# A minibinder against protocatechuate 3,4-dioxygenase subunit alpha

The binder covers a set of strands and their flanking loops on the alpha subunit of protocatechuate 3,4-dioxygenase from Spongiactinospora. Much of this surface is nonpolar, interspersed with charged side chains and accessible backbone groups. All structures and binding outcomes here are predictions, with no experimental measurements behind them.

Target sequence: MGALEGGATAATPTPSQTVGPFFGHALPYPEGPWAVPEDHPGAIELRGRVLDGAGVPVPDALLEICQPGIFGRCPTDPDGRYVFRTARPATYISMLVFARGLLKPVWTRVYLNDDDPFLATLDEPRRATLVARPEDGFYHFDVRLQGEGETVFLAV

Starting binder, 93 residues: GIEDIFELEGKEYDFEVDDDDDDDYVKAKVKRIEYDDDDDIVYVIFAIKVKHKGNVYLFDMLRFFELDEFTEENLYEAAKDLSKLLYAVVKDQ

Predicted structure:
């Protein structure tokens, strides 16, 4: 067992509130999308859009990602785009998505390949919604809230 | 009133983890409550501590509620749901 020493604390950035109009004063830190430092070995960027059931970008959404000891928060821009810098996951990046009209967040997972046992339990079209596409310098992952190609969401 | 929602800052929850070989636990604390009076939305930041196999992991996680849905029951359920999620995230890695 390769364990961290007990009492390890996450290096949580000092909070400051820089969000779009919907999530104004209470929400992400200026460094919220940057869950790891720029020089973190093996860091990846994860980018994409939040889309509604008609395939239209959702500009007032907020995303949270987490991995053990790592978390990030990013609002979408006017074109529904988000970005994170994070560590390469051992299995998946957990992602929560908040949007006006969805006062209960939806939970999904971002996988960087398709060989996880959980993915094998899903039919192909649904499985594909959870696998990020490698691009030049980042991974691309869209969240489709409804409709054709709806992202698989999980229950706790 | 609205001022009463802030009385819940600092509230703590302890969640059992049924794993017979480990001293695992999850603790959630209501770290901060914010109120947006334009939309009557209550924002809650939970500080969540997961202990798994001797290691401690810390998270700051968001939930929000319409004011008329902000109850102690719904706050507890949000804390429980986030705690289950984060424990799974830690365990799965």
């Amino acid at each position: 067992m390769g364990a961290l020493e007990g009492g390890a604390t996450a290096a949580t950035p000092t909070p400051s509130q820089t969000v779009g109009p919907f999530f104004g004063h209470a929400l992400p830190y200026p460094e919220g999308p940057w869950a790891v430092p720029e020089d973190h070995p093996g860091a990846i960027e994860l980018r994409g859009r939040v889309l509604d059931g008609a395939g239209v970008p959702v500009p007032d959404a907020l995303l949270e990602i987490c991995q053990p000891g790592i978390f990030g928060r990013c609002p979408t821009d006017p074109d529904g785009r988000y970005v994170f810098r994070t560590a390469r996951p051992a299995t998946y990046i957990s992602m929560l998505v908040f949007a006006r009209g969805l006062l209960k967040p939806v939970w999904t997972r971002v996988y960087l390949n398709d060989d996880d046992p959980f993915l094998a339990t899903l039919d192909e079209p649904r499985r594909a919604t959870l696998v990020a596409r490698p691009e030049d310098g980042f991974y691309h992952f869209d969240v489709r809230l409804q409709g054709e190609g709806e992202t698989v969401f999980l229950a706790v | 009133g609205i001022e009463d929602i802030f009385e819940l800052e600092g509230k703590e929850y302890d969640f059992e983890v049924d794993d017979d070989d480990d001293d695992d636990y999850v603790k959630a604390k209501v770290k901060r409550i914010e109120y947006d009076d334009d939309d009557d939305i209550v924002y809650v930041i939970f500080a969540i501590k997961v202990k798994h196999k001797g290691n401690v992991y810390l998270f700051d996680m968001l939930r929000f509620f319409e004011l008329d849905e902000f109850t102690e029951e719904n706050l507890y359920e949000a804390a429980k749901d986030l705690s289950k999620l984060l424990y799974a995230v830690v365990k799965d890695q």

The binder's fourth strand runs past target Cys66, Phe71 and Phe98. Its second helix lies against target Leu96 and Trp107 and ends near Pro68 and Tyr92. Each mutant is built on the best design so far, called the reference, and compared with it.

## The helix end and the fourth strand

Changing valine 90 to lysine, in the binder's second helix, is predicted to be strongly deleterious. Valine rests against target Pro68, whereas lysine finds no stable partner and the binder docks differently. A long, charged side chain probably suits the nonpolar proline ring poorly. The starting design remains the reference.

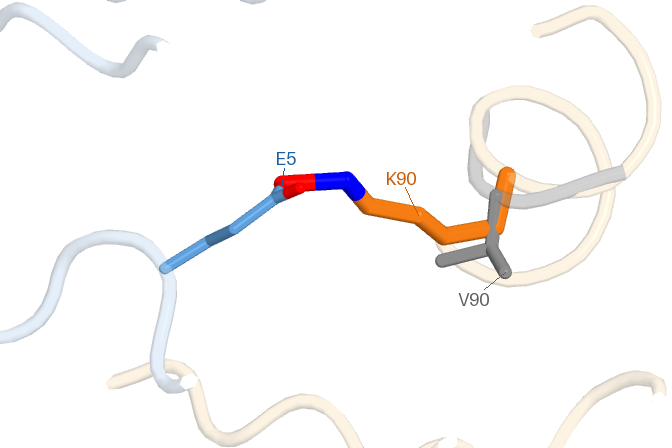
Valine 90 to lysine near target Glu5, with the old side chain gray, the new one orange and the target blue. Each close-up shows one of several predicted models, with close polar atoms joined by dashes; the text follows the consensus of the predictions, so the two can differ.

With phenylalanine 64 to asparagine and glutamine 93 to asparagine together, the modelled interface improves. On the fourth strand, binder position 64 gives up packing against target Phe23, Phe98 and Leu103, and only grazes Phe22 and Phe98. At the binder's tip, Asn93 keeps Pro68 and the hydrogen bonds to the target's Thr91 and Tyr92 backbone. It loses the bond to Ala90 and trades another bond to Thr91 for packing. These contacts do not explain the gain, and neither substitution can be credited alone. Both enter the reference.

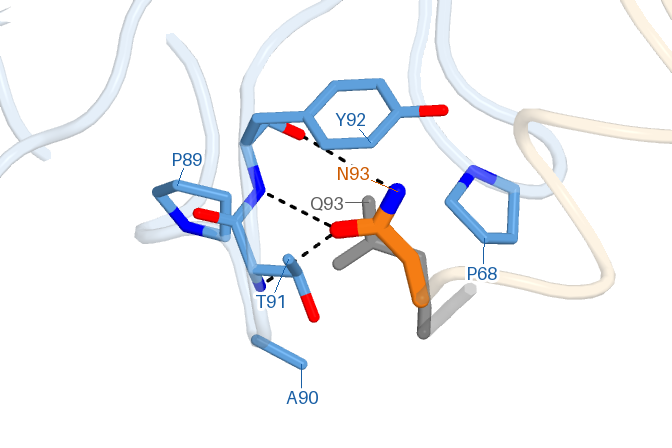
Glutamine 93 to asparagine beside target Pro68, Ala90, Thr91 and Tyr92.

Predicted binding is far weaker for aspartate 92 to methionine, at the helix end. Aspartate forms a salt bridge with target Arg109 and hydrogen-bonds to Tyr92 and, through its own backbone, to Thr91. The mutant has no reliable placement and is discarded. Methionine cannot pair with arginine as a carboxylate does, which is a likely cause.

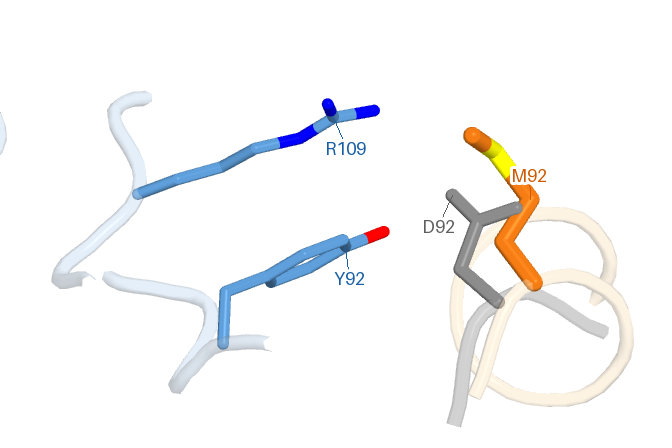
Aspartate 92 to methionine, overlaid on the reference pose with target Tyr92 and Arg109.

Phenylalanine 59 to tyrosine, on the fourth strand, is predicted to be beneficial. The ring still packs against target Cys66, and the residue now hydrogen-bonds to the backbone of Gln67 and Gly69. Binder Met61 also gains contact with Cys66. The added hydroxyl probably satisfies backbone groups without sacrificing aromatic packing. Tyr59 is carried forward.

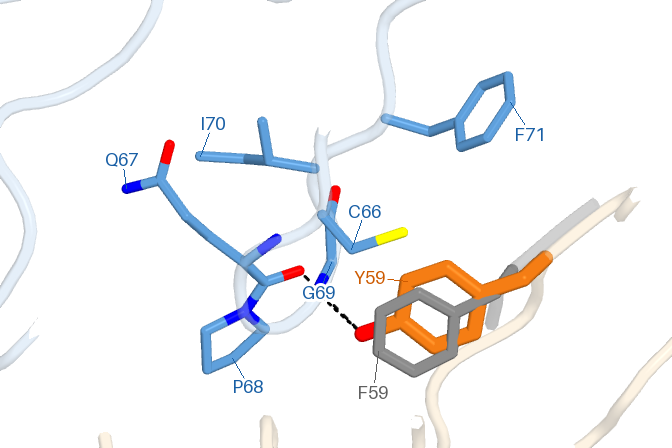
Phenylalanine 59 to tyrosine beside the target segment from Cys66 to Phe71.

## The nonpolar patches and the target's Pro68 loop

Combining tyrosine 43 to isoleucine with leucine 62 to lysine makes the modelled interface deteriorate sharply. Binder Tyr43, on the third strand, covers target Phe23 and Leu27, while binder Leu62, on the fourth, covers Leu27 and Phe98. The mutant cannot be docked with confidence. Losing a ring or placing a charge on this greasy patch could each be responsible, and neither substitution is kept.

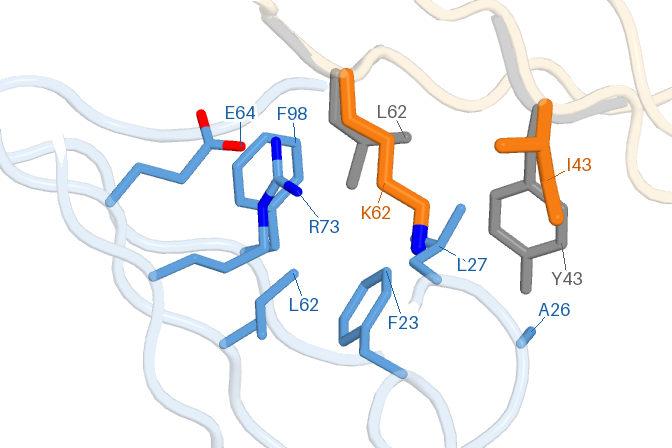
Tyrosine 43 to isoleucine and leucine 62 to lysine, overlaid on the reference pose with target Phe23, Leu27 and Phe98.

For valine 90 to alanine with asparagine 93 to glutamate, predicted binding is much weaker. Alanine, like valine in this reference, only brushes target Pro68. Glu93 skims Pro68 and Ala90 and lacks asparagine's hydrogen bonds to the target backbone. The binder shifts, and its Asp92 loses the bond to target Tyr92. Disrupted hydrogen bonding at the tip is a plausible cause, though alanine may contribute. The reference stands.

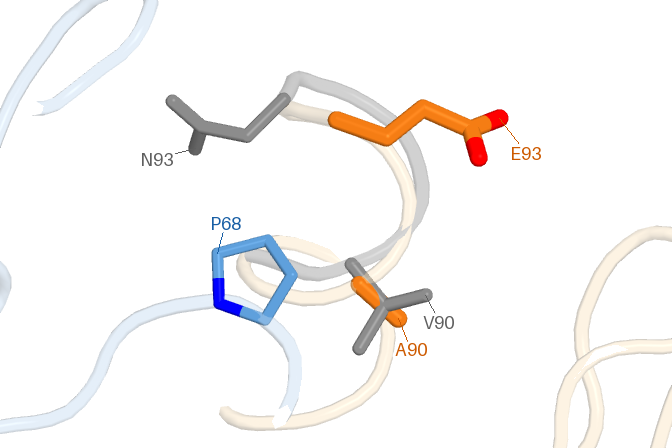
Valine 90 to alanine and asparagine 93 to glutamate, with target Pro68.

Tyrosine 59 to leucine, paired with methionine 61 to tryptophan, is predicted to be highly deleterious. On the fourth strand, Leu59 meets target Phe71 but loses Cys66 and the bonds to Gln67 and Gly69. Trp61 leaves Cys66 and Phe71 for target Glu64, Leu96 and Phe98, hydrogen-bonding to the glutamate, and the binder adopts another pose. The missing hydroxyl, the bulky indole or both may dislodge the strand. The pair is dropped.

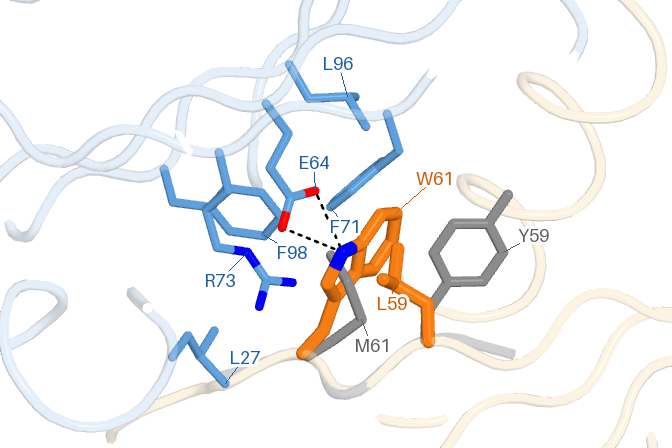
Tyrosine 59 to leucine and methionine 61 to tryptophan among target Glu64, Phe71, Leu96 and Phe98.

Leucine 86 to glutamine, within the second helix, is predicted to be neutral. Both side chains pack against target Cys66, suggesting that this position tolerates a polar group of similar size. As the pose shifts, binder Met61 loses Cys66 and Phe71, while Tyr59 gains target Phe71 and Arg63 gains target Lys104. The reference keeps leucine.

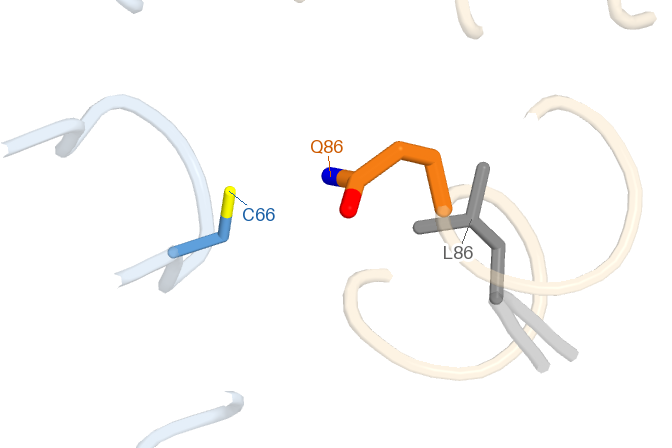
Leucine 86 to glutamine next to target Cys66.

## The strand beside the target's Phe71

The modelled interface improves with aspartate 60 to proline plus alanine 88 to leucine. Binder Pro60 preserves the backbone hydrogen bond to target Arg73 and adds packing against Phe71, as proline rings often do with aromatics. In the helix, Leu88 lightly touches target Trp107 as well as Tyr92, which alanine already grazed. Binder Arg63 also packs against target Lys104. Extra nonpolar contact may explain the gain, though the contributions cannot be separated. This mutant becomes the reference.

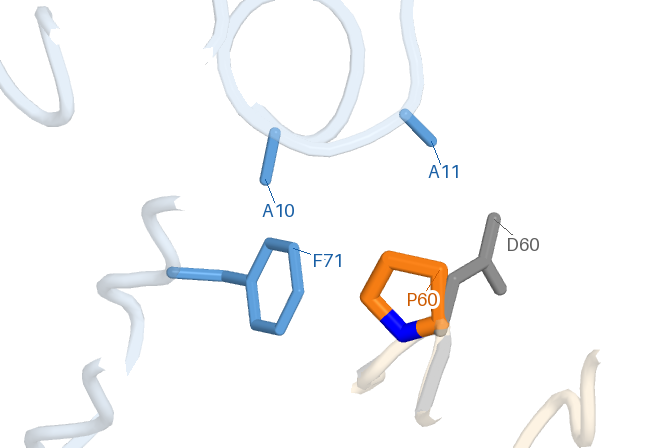
Aspartate 60 to proline with target Ala10, Ala11 and Phe71.

Predicted binding is weaker after proline 60 to glutamate and leucine 88 to isoleucine. Glu60 retains the backbone bond to target Arg73 but loses Phe71, while Ile88 settles against Trp107. The binder shifts, separating its Tyr43 from target Phe23 and its Val89 from Cys66. This fits a preference for proline over an acid at position 60, without isolating it. Pro60 and Leu88 stay.

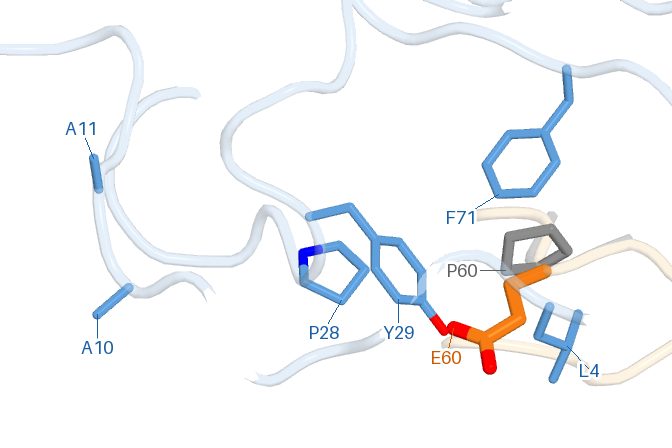
Proline 60 to glutamate near target Leu4, Tyr29 and Phe71.

Methionine 61 to phenylalanine with leucine 62 to valine is predicted to be severely deleterious. Phe61 keeps target Cys66 and Phe71 and adds Glu64 and Leu96. Next along the strand, the shorter Val62 retains target Leu27 but loses Phe98 and its backbone bond to Glu64. Valine may lack the reach needed here, or the rigid ring may displace the strand. Neither is adopted.

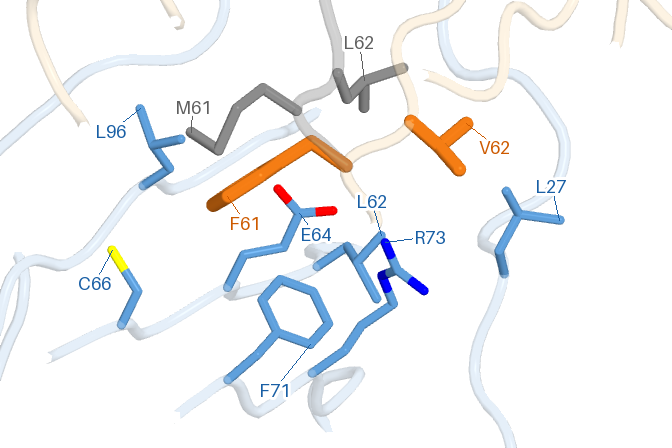
Methionine 61 to phenylalanine and leucine 62 to valine among target Leu27, Glu64, Cys66, Phe71 and Leu96.

## The rim

The modelled interface is about as good with glutamate 34 to valine and leucine 58 to lysine. Binder Glu34, on the second strand, only skims target Ala26, and Leu58, on the fourth, packs against Leu4. Neither replacement holds a lasting contact, and binder Tyr43 loses its hydrogen bond to the target's Phe22 backbone. These interactions apparently contribute little. The reference is unchanged.

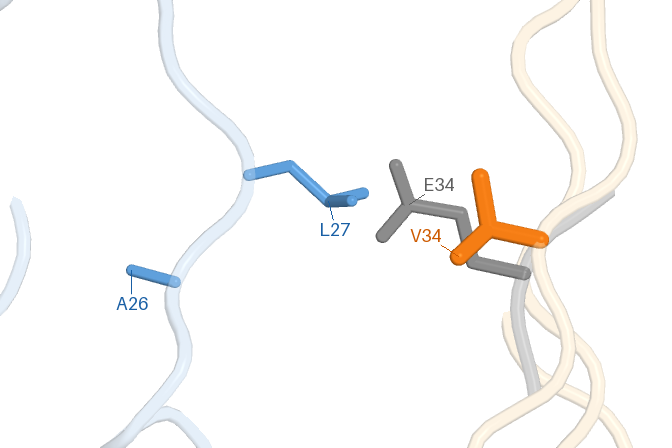
Glutamate 34 to valine near target Ala26 and Leu27.

Aspartate 39 to proline, in a binder loop, leaves predicted binding essentially unchanged. The salt bridge to target Arg100 disappears and proline finds no steady partner, while binder Leu62 gains target Phe23. The bridge may be worth little because water competes for such charges, or the new packing may compensate. Asp39 is retained.

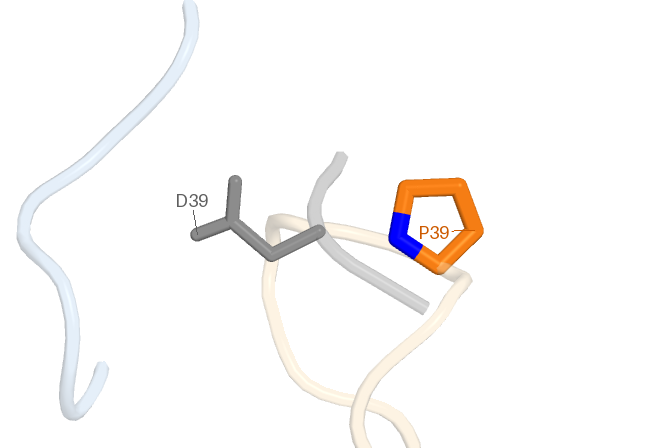
Aspartate 39 to proline, with no target residue close enough to draw.

## The binder's tip, strand and helix face

With tyrosine 59 to histidine and asparagine 93 to isoleucine, the modelled interface deteriorates greatly. His59 exchanges target Cys66 and the Gln67 and Gly69 backbone for Phe71 and a hydrogen bond to Glu64. Ile93 packs against target Thr14, Cys66 and Pro68 but no longer bonds to Thr91 or Tyr92. The binder slides, pulling its Tyr43 off target Phe22 and Phe23. Both substitutions remove likely polar anchors, and neither is kept.

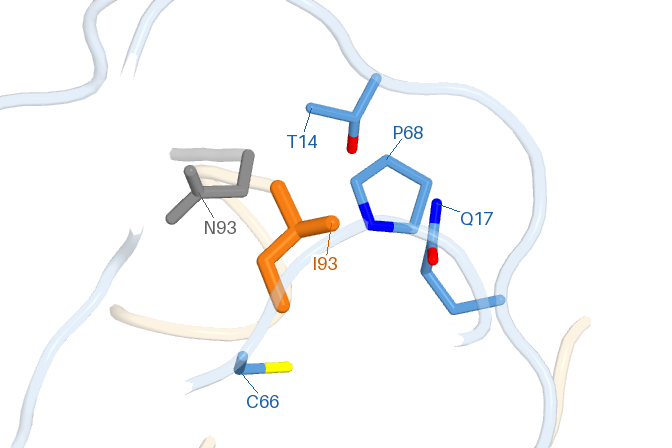
Asparagine 93 to isoleucine among target Thr14, Gln17, Cys66 and Pro68.

Arginine 63 to serine, together with asparagine 93 to isoleucine, also gives far weaker predicted binding. On the fourth strand, arginine packs against target Lys104 and Pro105 despite the lysine's like charge, whereas serine makes no stable contact. Ile93 meets target Gln67 and Pro68, again without the backbone bonds. The binder shifts, and a new salt bridge from its Asp81 to Lys104 does not compensate. Isoleucine's recurrence casts suspicion on it, although it never appears alone. The reference stands.

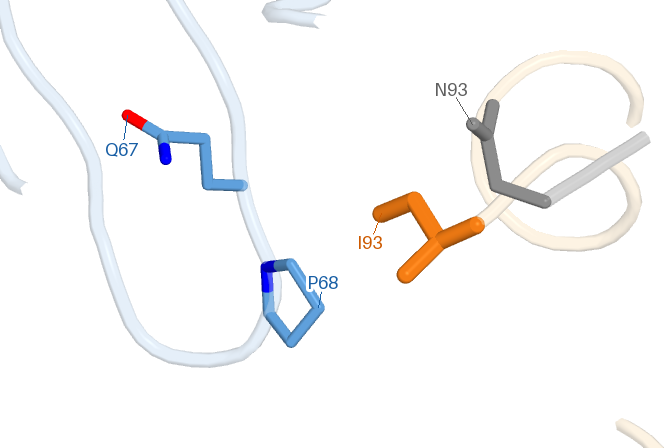
Asparagine 93 to isoleucine beside target Gln67 and Pro68.

Valine 89 to phenylalanine, on the helix face, is predicted to be strongly deleterious. Valine fits against target Cys66, Gln67 and Ser94, and the ring adds Pro68 and Tyr92. However, the binder moves, and its Asp92 and Asn93 lose backbone-mediated bonds to target Thr91, although Asn93 forms a different one. The ring seems too large for this site, so valine stays.

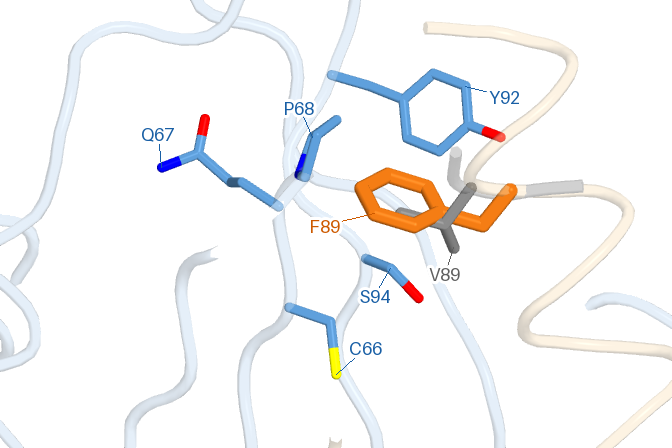
Valine 89 to phenylalanine among target Cys66, Gln67, Pro68, Tyr92 and Ser94.

Predicted binding is much weaker for leucine 88 to glutamate with valine 89 to arginine. Both new helix residues pack against target Trp107, and Arg89 keeps Cys66 and hydrogen-bonds to Ser94 but loses Gln67. The pose shifts, breaking binder Leu62's backbone bond to target Glu64 and Tyr43's contact with target Phe23. Excess bulk at position 89 is again plausible, though the new charges may also matter. The pair is rejected.

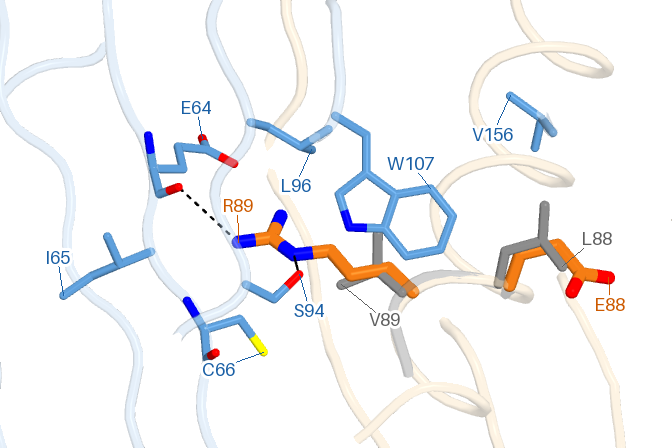
Leucine 88 to glutamate and valine 89 to arginine near target Cys66, Ser94 and Trp107.

## The whole interface

The best design carries phenylalanine 59 to tyrosine, aspartate 60 to proline, phenylalanine 64 to asparagine, alanine 88 to leucine and glutamine 93 to asparagine. Its interface is modelled with confidence, and its predicted binding is far stronger than at the start.

Final binder: GIEDIFELEGKEYDFEVDDDDDDDYVKAKVKRIEYDDDDDIVYVIFAIKVKHKGNVYLYPMLRNFELDEFTEENLYEAAKDLSKLLYLVVKDN

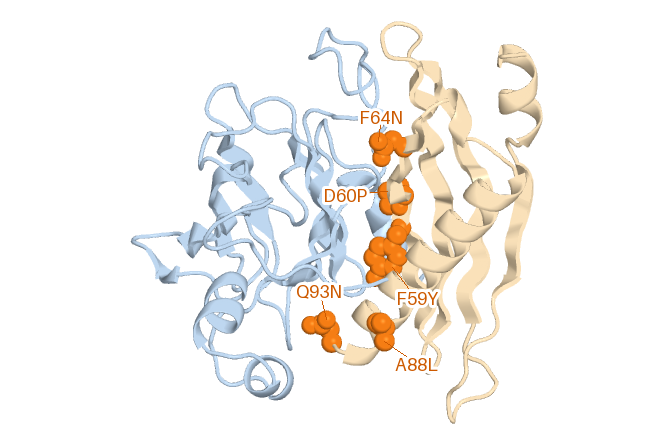
The final complex, with the target pale blue, the binder pale orange and side chains that differ from the start as orange spheres.

The predictions favor a binder that combines nonpolar packing with hydrogen bonds to the target's backbone. On the fourth strand, they favor Tyr59 for reaching target Gln67 and Gly69, Pro60 against Phe71, and flexible Met61 over Cys66. Binder Tyr43 and Leu62 supply nonpolar cover for target Phe23, Leu27 and Phe98. On the helix, they favor compact valines at 89 and 90, an acid at 92 facing target Arg109, and a short amide at 93 bonded to the Thr91 and Tyr92 backbone. Support is firmest at binder positions 59, 89, 90 and 92, where substitutions appear singly. Leu85, against target Leu96 and Trp107, is untested.

Binder positions 34, 39, 58 and 86 appear tolerant. Elsewhere, the predictions argue against bulk at 89, positive charge against the target's nonpolar patches, and trading the hydrogen bonds of 59, 92 or 93 for packing, since added contacts seem to help little when they push the binder off its anchors.